# Minibinder variants against a Calothrix nucleotidyltransferase

The target is a nucleotidyltransferase from Calothrix.

Target sequence: MNSVISDNHIKALKQIIPIFHQNNITYRITGGLAGNLYGSQWLLHDIDIEVAQKDMNKIEDLFQEYIAIALMRLVDDEFDLRIMTLEIEHIDVEINQAEEAFVFHNDLAVPLNHDLSIFNLIIFEKLELRVQPLDEIIKDKELIGRKKDLVDLRQLQENF

Starting binder: MPRWRRMVRRLRNGANSRQSPEERRQMLIGIYESLLALYVRRGGTDPELYAEIREAYLDALAA

All structures and outcomes described here are model predictions, and none has been measured.

## Asn16→Ala + Arg18→Phe

This pair is predicted to be strongly deleterious relative to the starting design, and the variant has no reliable placement. In the binder's loop, Asn16 only grazes target Val75, whereas Arg18 forms a salt bridge with target Asp80 and lies against Phe104 and Ala109. Phenylalanine cannot keep that bridge, a plausible but unisolated cause.

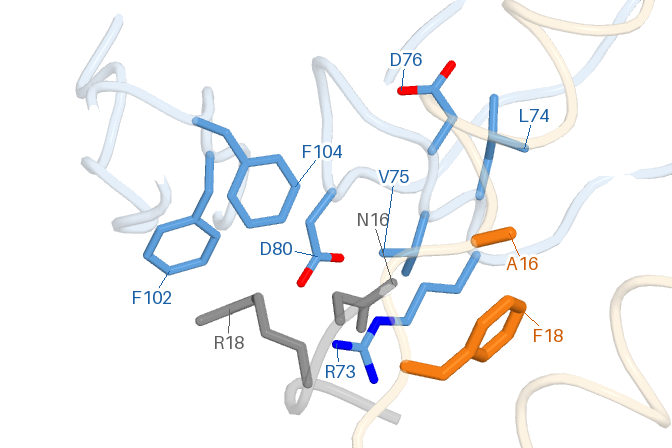
Arg18→Phe and Asn16→Ala overlaid on the earlier pose near target Val75, Asp80 and Phe104, with old side chains gray, new ones orange and target residues blue. Dashes in these pictures mark polar contacts in a single prediction; the text goes by what most predictions agree on, which may be fewer bonds.

## Arg3→Glu + Leu35→Met

Together these edits are predicted to impair binding severely, leaving the pose uncertain. Arg3, in the binder's first helix, pairs with target Asp46 and Glu94, so glutamate there would probably be repelled. Leu35, in the second helix, only brushes target Ile69, but its edit may also contribute.

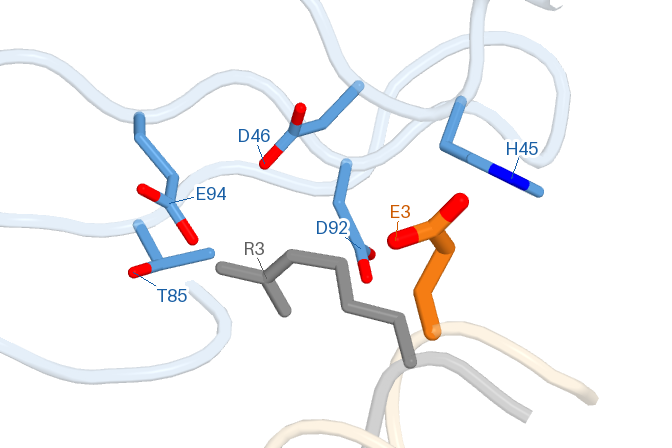
Arg3→Glu with target Asp46, Asp92 and Glu94.

## Arg41→Met

Methionine at position 41 is predicted to be highly deleterious, and no dependable pose emerges. Arg41, late in the binder's second helix, makes only marginal contact with target Ile67, too little to explain the loss.

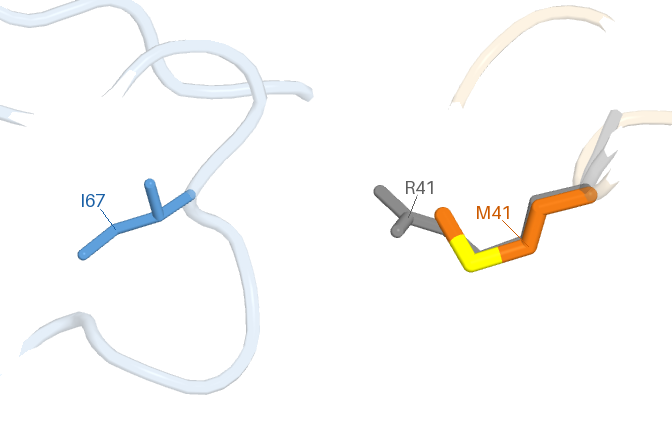
Arg41→Met overlaid on the earlier pose beside target Ile67.

## Trp4→Lys + Leu38→Trp

The combination is predicted to be neutral and is not retained. In the binder's first helix, Lys4 replaces a hydrogen bond to target Asp92 with a salt bridge. In the second, Trp38 keeps the contact with target Ala68 and adds packing and a hydrogen bond with Glu87. Losses elsewhere, including the bridge from binder Arg3 to target Glu94, may offset these gains.

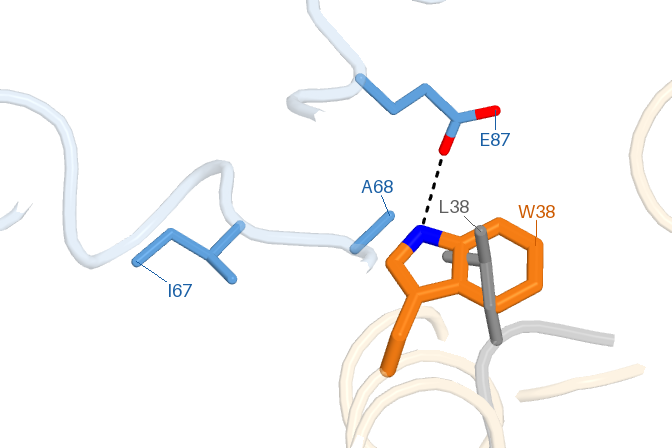
Leu38→Trp with target Ile67, Ala68 and Glu87.

## Met27→Leu

This edit is predicted to impair binding. Met27, in the binder's second helix, spans target Met72, Leu74 and Val75; leucine reaches only Met72, and the pose shifts. The longer, unbranched methionine appears better able to cover this hydrophobic strand.

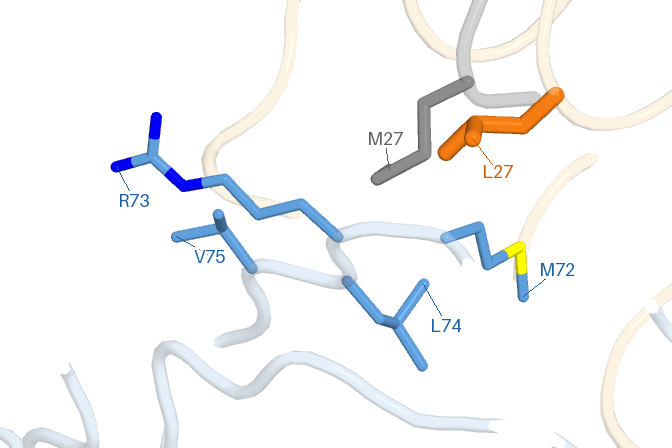
Met27→Leu with target Met72, Leu74 and Val75.

## Ser34→Ala

The predicted effect is deleterious. Serine and alanine at this position in the binder's second helix both rest on target Ile69. The lost hydroxyl may matter, although the contacts compared here do not show why.

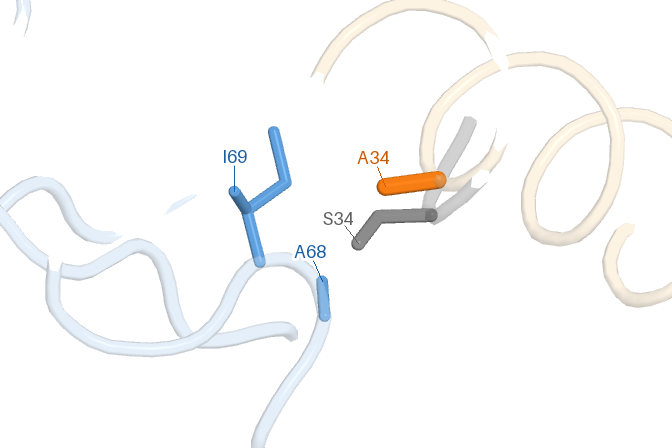
Ser34→Ala with target Ala68 and Ile69.

## Arg10→His + Leu35→Phe

Binding is predicted to be greatly impaired, with no trustworthy pose. From the binder's first helix, Arg10 forms salt bridges with the target's acidic loop of Asp76, Asp77 and Glu78. The shorter, mostly uncharged histidine is unlikely to preserve them. Phe35 also adds bulk near target Ile69, so either edit could be responsible.

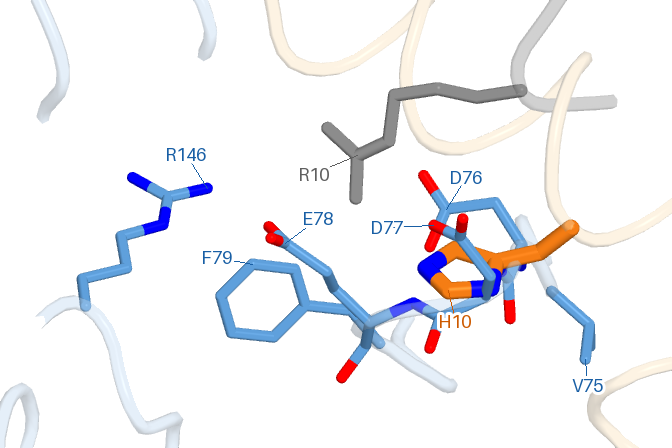
Arg10→His overlaid on the earlier pose near target Asp76, Asp77 and Glu78.

## Met27→Gln + Arg42→His

These edits are predicted to be strongly deleterious, and the binder's position becomes uncertain. Glutamine puts a polar amide where Met27 covers target Met72, Leu74 and Val75. Histidine removes the arginine that links the end of the binder's second helix to target Glu87. Their effects cannot be separated.

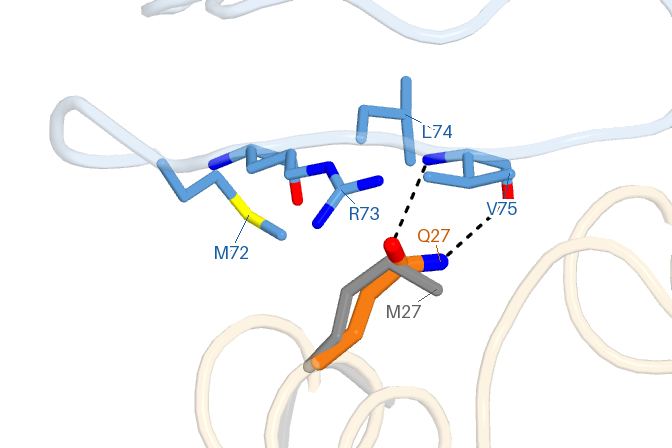
Met27→Gln with target Met72, Leu74 and Val75.

## Arg18→Met

A large impairment of binding is predicted, without a reliable pose. Methionine could mimic the aliphatic part of binder Arg18 against target Phe104 and Ala109, but cannot pair with Asp80. This single edit suggests that the charged group is valuable despite the like charge of nearby target Arg73.

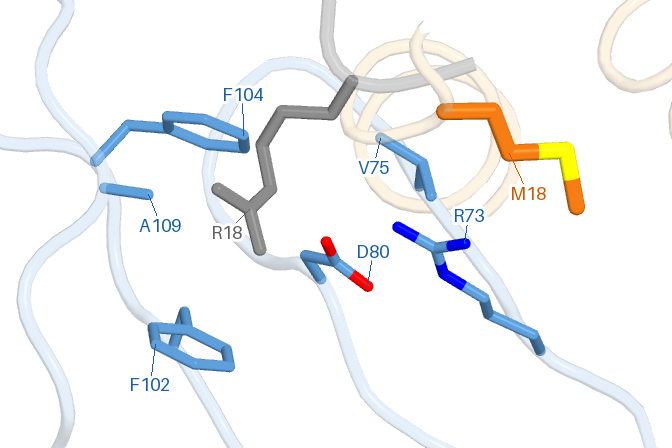
Arg18→Met overlaid on the earlier pose near target Arg73, Asp80, Phe104 and Ala109.

## Arg18→Thr + Arg42→Asn

The variant is predicted to be highly deleterious and cannot be placed with confidence. The edits remove the charges that pair with target Asp80 and Glu87, respectively. Given the methionine result, losing binder Arg18 could be sufficient; the effect of Asn42 is unresolved.

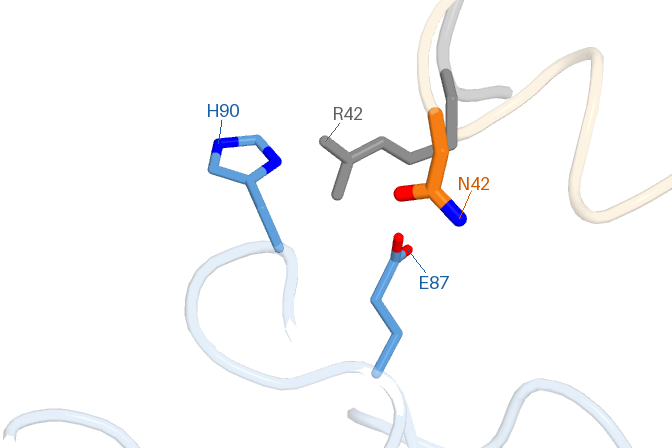
Arg42→Asn overlaid on the earlier pose near target Glu87 and His90.

## Gly30→Ala + Arg42→Asp

This pair is predicted to improve binding, and the variant replaces the starting design as the running best. Binder Ala30 lightly touches target Met72, where glycine had no steady contact, and may stabilize the second helix. Asp42 trades the salt bridge with target Glu87 for a like-charge approach, so that bridge appears dispensable. Binder Arg10 also gains a backbone hydrogen bond with target Asp77. Neither edit can be credited alone.

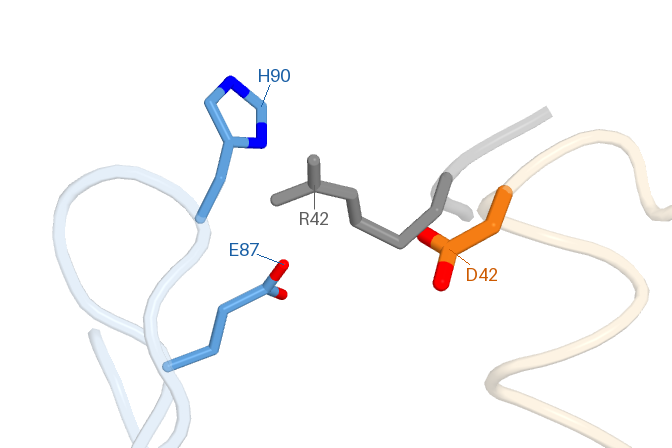
Arg42→Asp with target Glu87 and His90.

## Gln19→Val + Thr45→Arg

These loop edits are predicted to be beneficial and both join the running best. Binder Val19 contacts target Val75 as glutamine did, but offers a wholly nonpolar side chain. Position 45 has no steady target contact before or after. The pose shifts, bringing binder Met7 against target Leu74, while binder Arg3 exchanges a salt bridge with target Asp92 for one with Glu94. The gain may come from either edit, possibly through this repositioning.

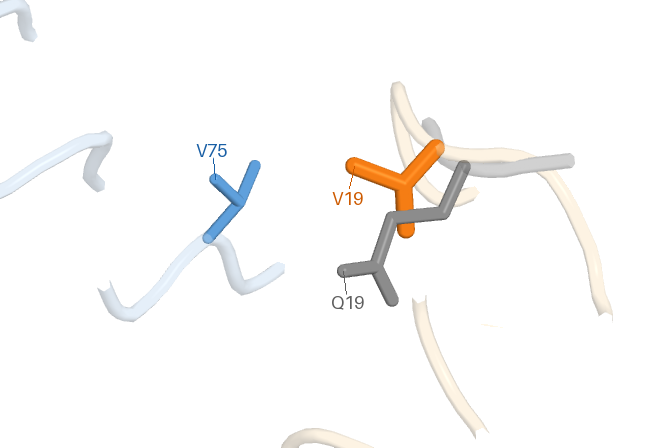
Gln19→Val beside target Val75, with the old binder overlaid on the new pose.

## Leu35→Ala

Alanine here is predicted to be neutral, so leucine stays. In the running best, binder Leu35 sits against target Ile69, while Ala35 makes no steady contact. That packing may contribute little, or be compensated by changes such as a new salt bridge from binder Arg6 to target Asp92.

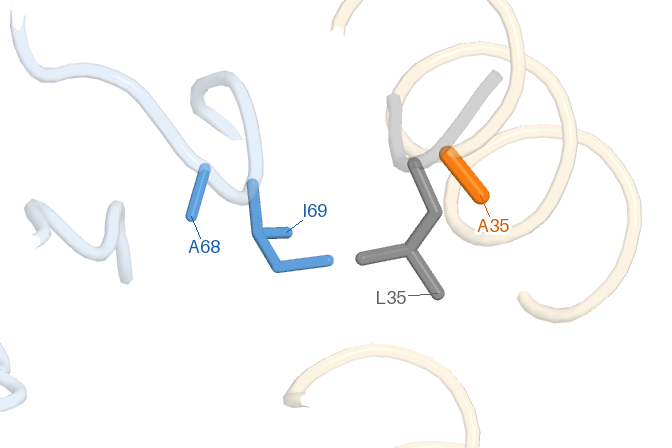
Leu35→Ala with target Ala68 and Ile69.

## Met27→Leu + Glu55→Leu

The two edits are predicted to impair binding markedly. Binder Leu27 retains target Met72 and Val75 but loses Leu74, consistent with the earlier cost of leucine here. Position 55, in the binder's third helix, has no steady target contact with either side chain, although an indirect effect remains possible.

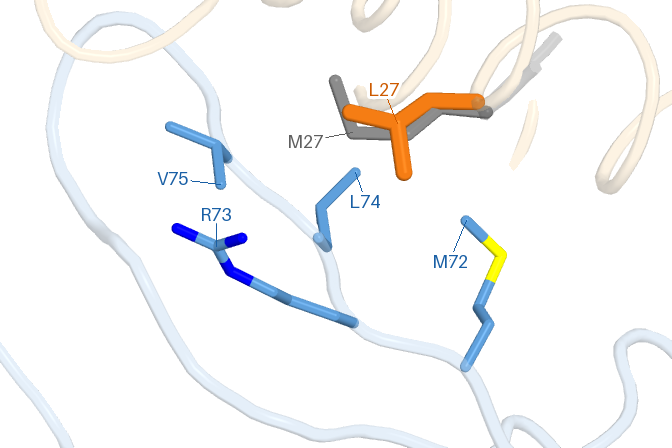
Met27→Leu with target Met72, Leu74 and Val75.

## Leu35→Tyr

Tyrosine is predicted to be strongly deleterious. It still meets target Ile69, but binder Met7 loses target Ile83, and binder Arg3 switches its salt bridge from target Glu94 to Asp92. Since alanine is tolerated and the methionine and phenylalanine variants fare poorly, albeit with other edits, position 35 may have little room for anything larger than leucine.

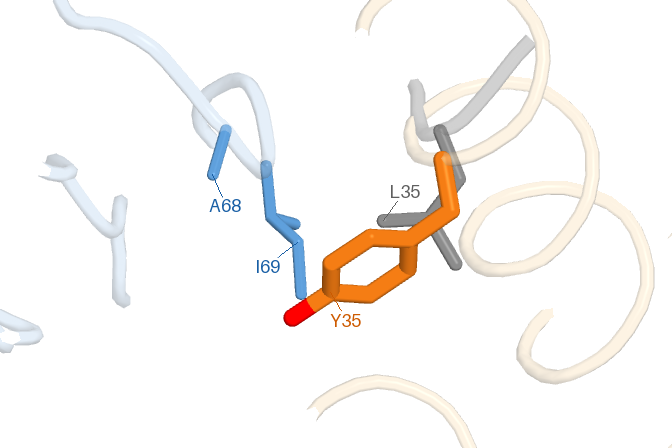
Leu35→Tyr with target Ala68 and Ile69.

## Arg10→Leu

This substitution is predicted to impair binding. Binder Leu10 lies against target Asp76 and Asp77 but forfeits arginine's salt bridges to them and to Glu78. Binder Arg3 picks up bridges to Asp76 and Glu78, apparently without making up the loss. The acidic loop seems to favor a long cationic side chain at position 10.

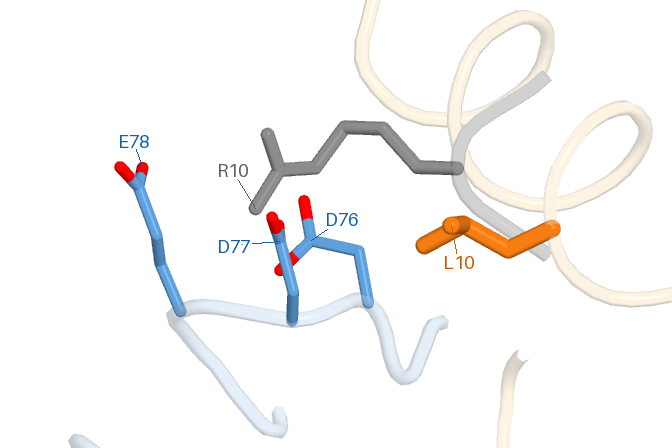
Arg10→Leu with target Asp76, Asp77 and Glu78.

## Leu38→Ala

The edit is predicted to be beneficial and enters the running best. Binder Leu38 rests on target Ala68, whereas alanine only skims Ile67 and Ala68. Binder Asp42 no longer lies close to target Glu87, which may relieve repulsion. Simple crowding is a doubtful explanation because the Trp38 variant is neutral, though in a different background.

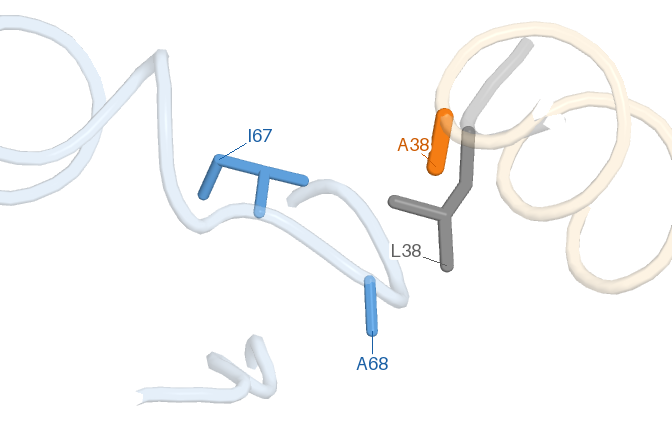
Leu38→Ala with target Ile67 and Ala68.

## Overall best design

The best design carries Gln19→Val + Gly30→Ala + Leu38→Ala + Arg42→Asp + Thr45→Arg. It is predicted to bind far better than the starting design, with a confidently modelled interface.

Final binder: MPRWRRMVRRLRNGANSRVSPEERRQMLIAIYESLLAAYVRDGGRDPELYAEIREAYLDALAA

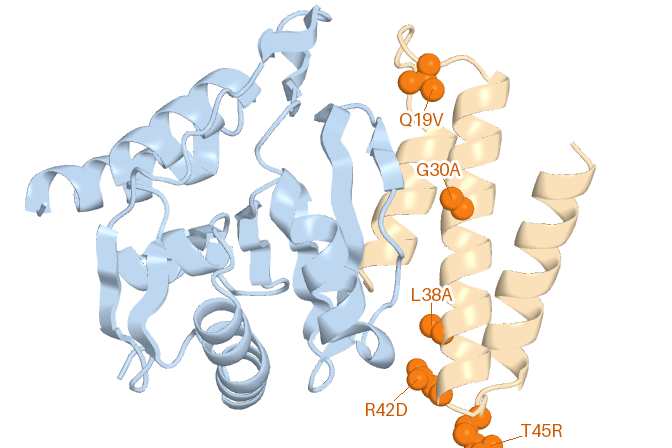
The final complex, with the target pale blue, the binder pale orange and side chains that differ from the start as orange spheres.

## What the predictions favor

The predictions favor a hydrophobic center over target Ile69, Met72, Leu74 and Val75. Binder Met7, Leu11, Val19, Met27, Ala30, Ile31 and Leu35 cover this surface, with methionine preferred over leucine at position 27.

Around that center they favor long, positively charged binder side chains. Arg18 pairs with target Asp80 while lying against Phe104 and Ala109, and Arg10 engages the acidic loop from Asp76 to Glu78. Single edits support both. Arg3 pairs with target Glu94 and Arg6 with Asp46, though neither is tested alone.

Polar contacts with the target backbone also appear in the final model. Binder Ser34 hydrogen-bonds to the backbone of target Ala70, and binder Arg41 to that of Gln64, Glu65 and Ile67, which may explain why replacing either is costly.

Alanine is favored over leucine at binder position 38, and a salt bridge from position 42 appears unnecessary. The changes to avoid are removing the charge at positions 10, 18 or 41, replacing Met27 or Ser34, placing an aromatic ring at position 35 and, less certainly, reversing the charge at position 3.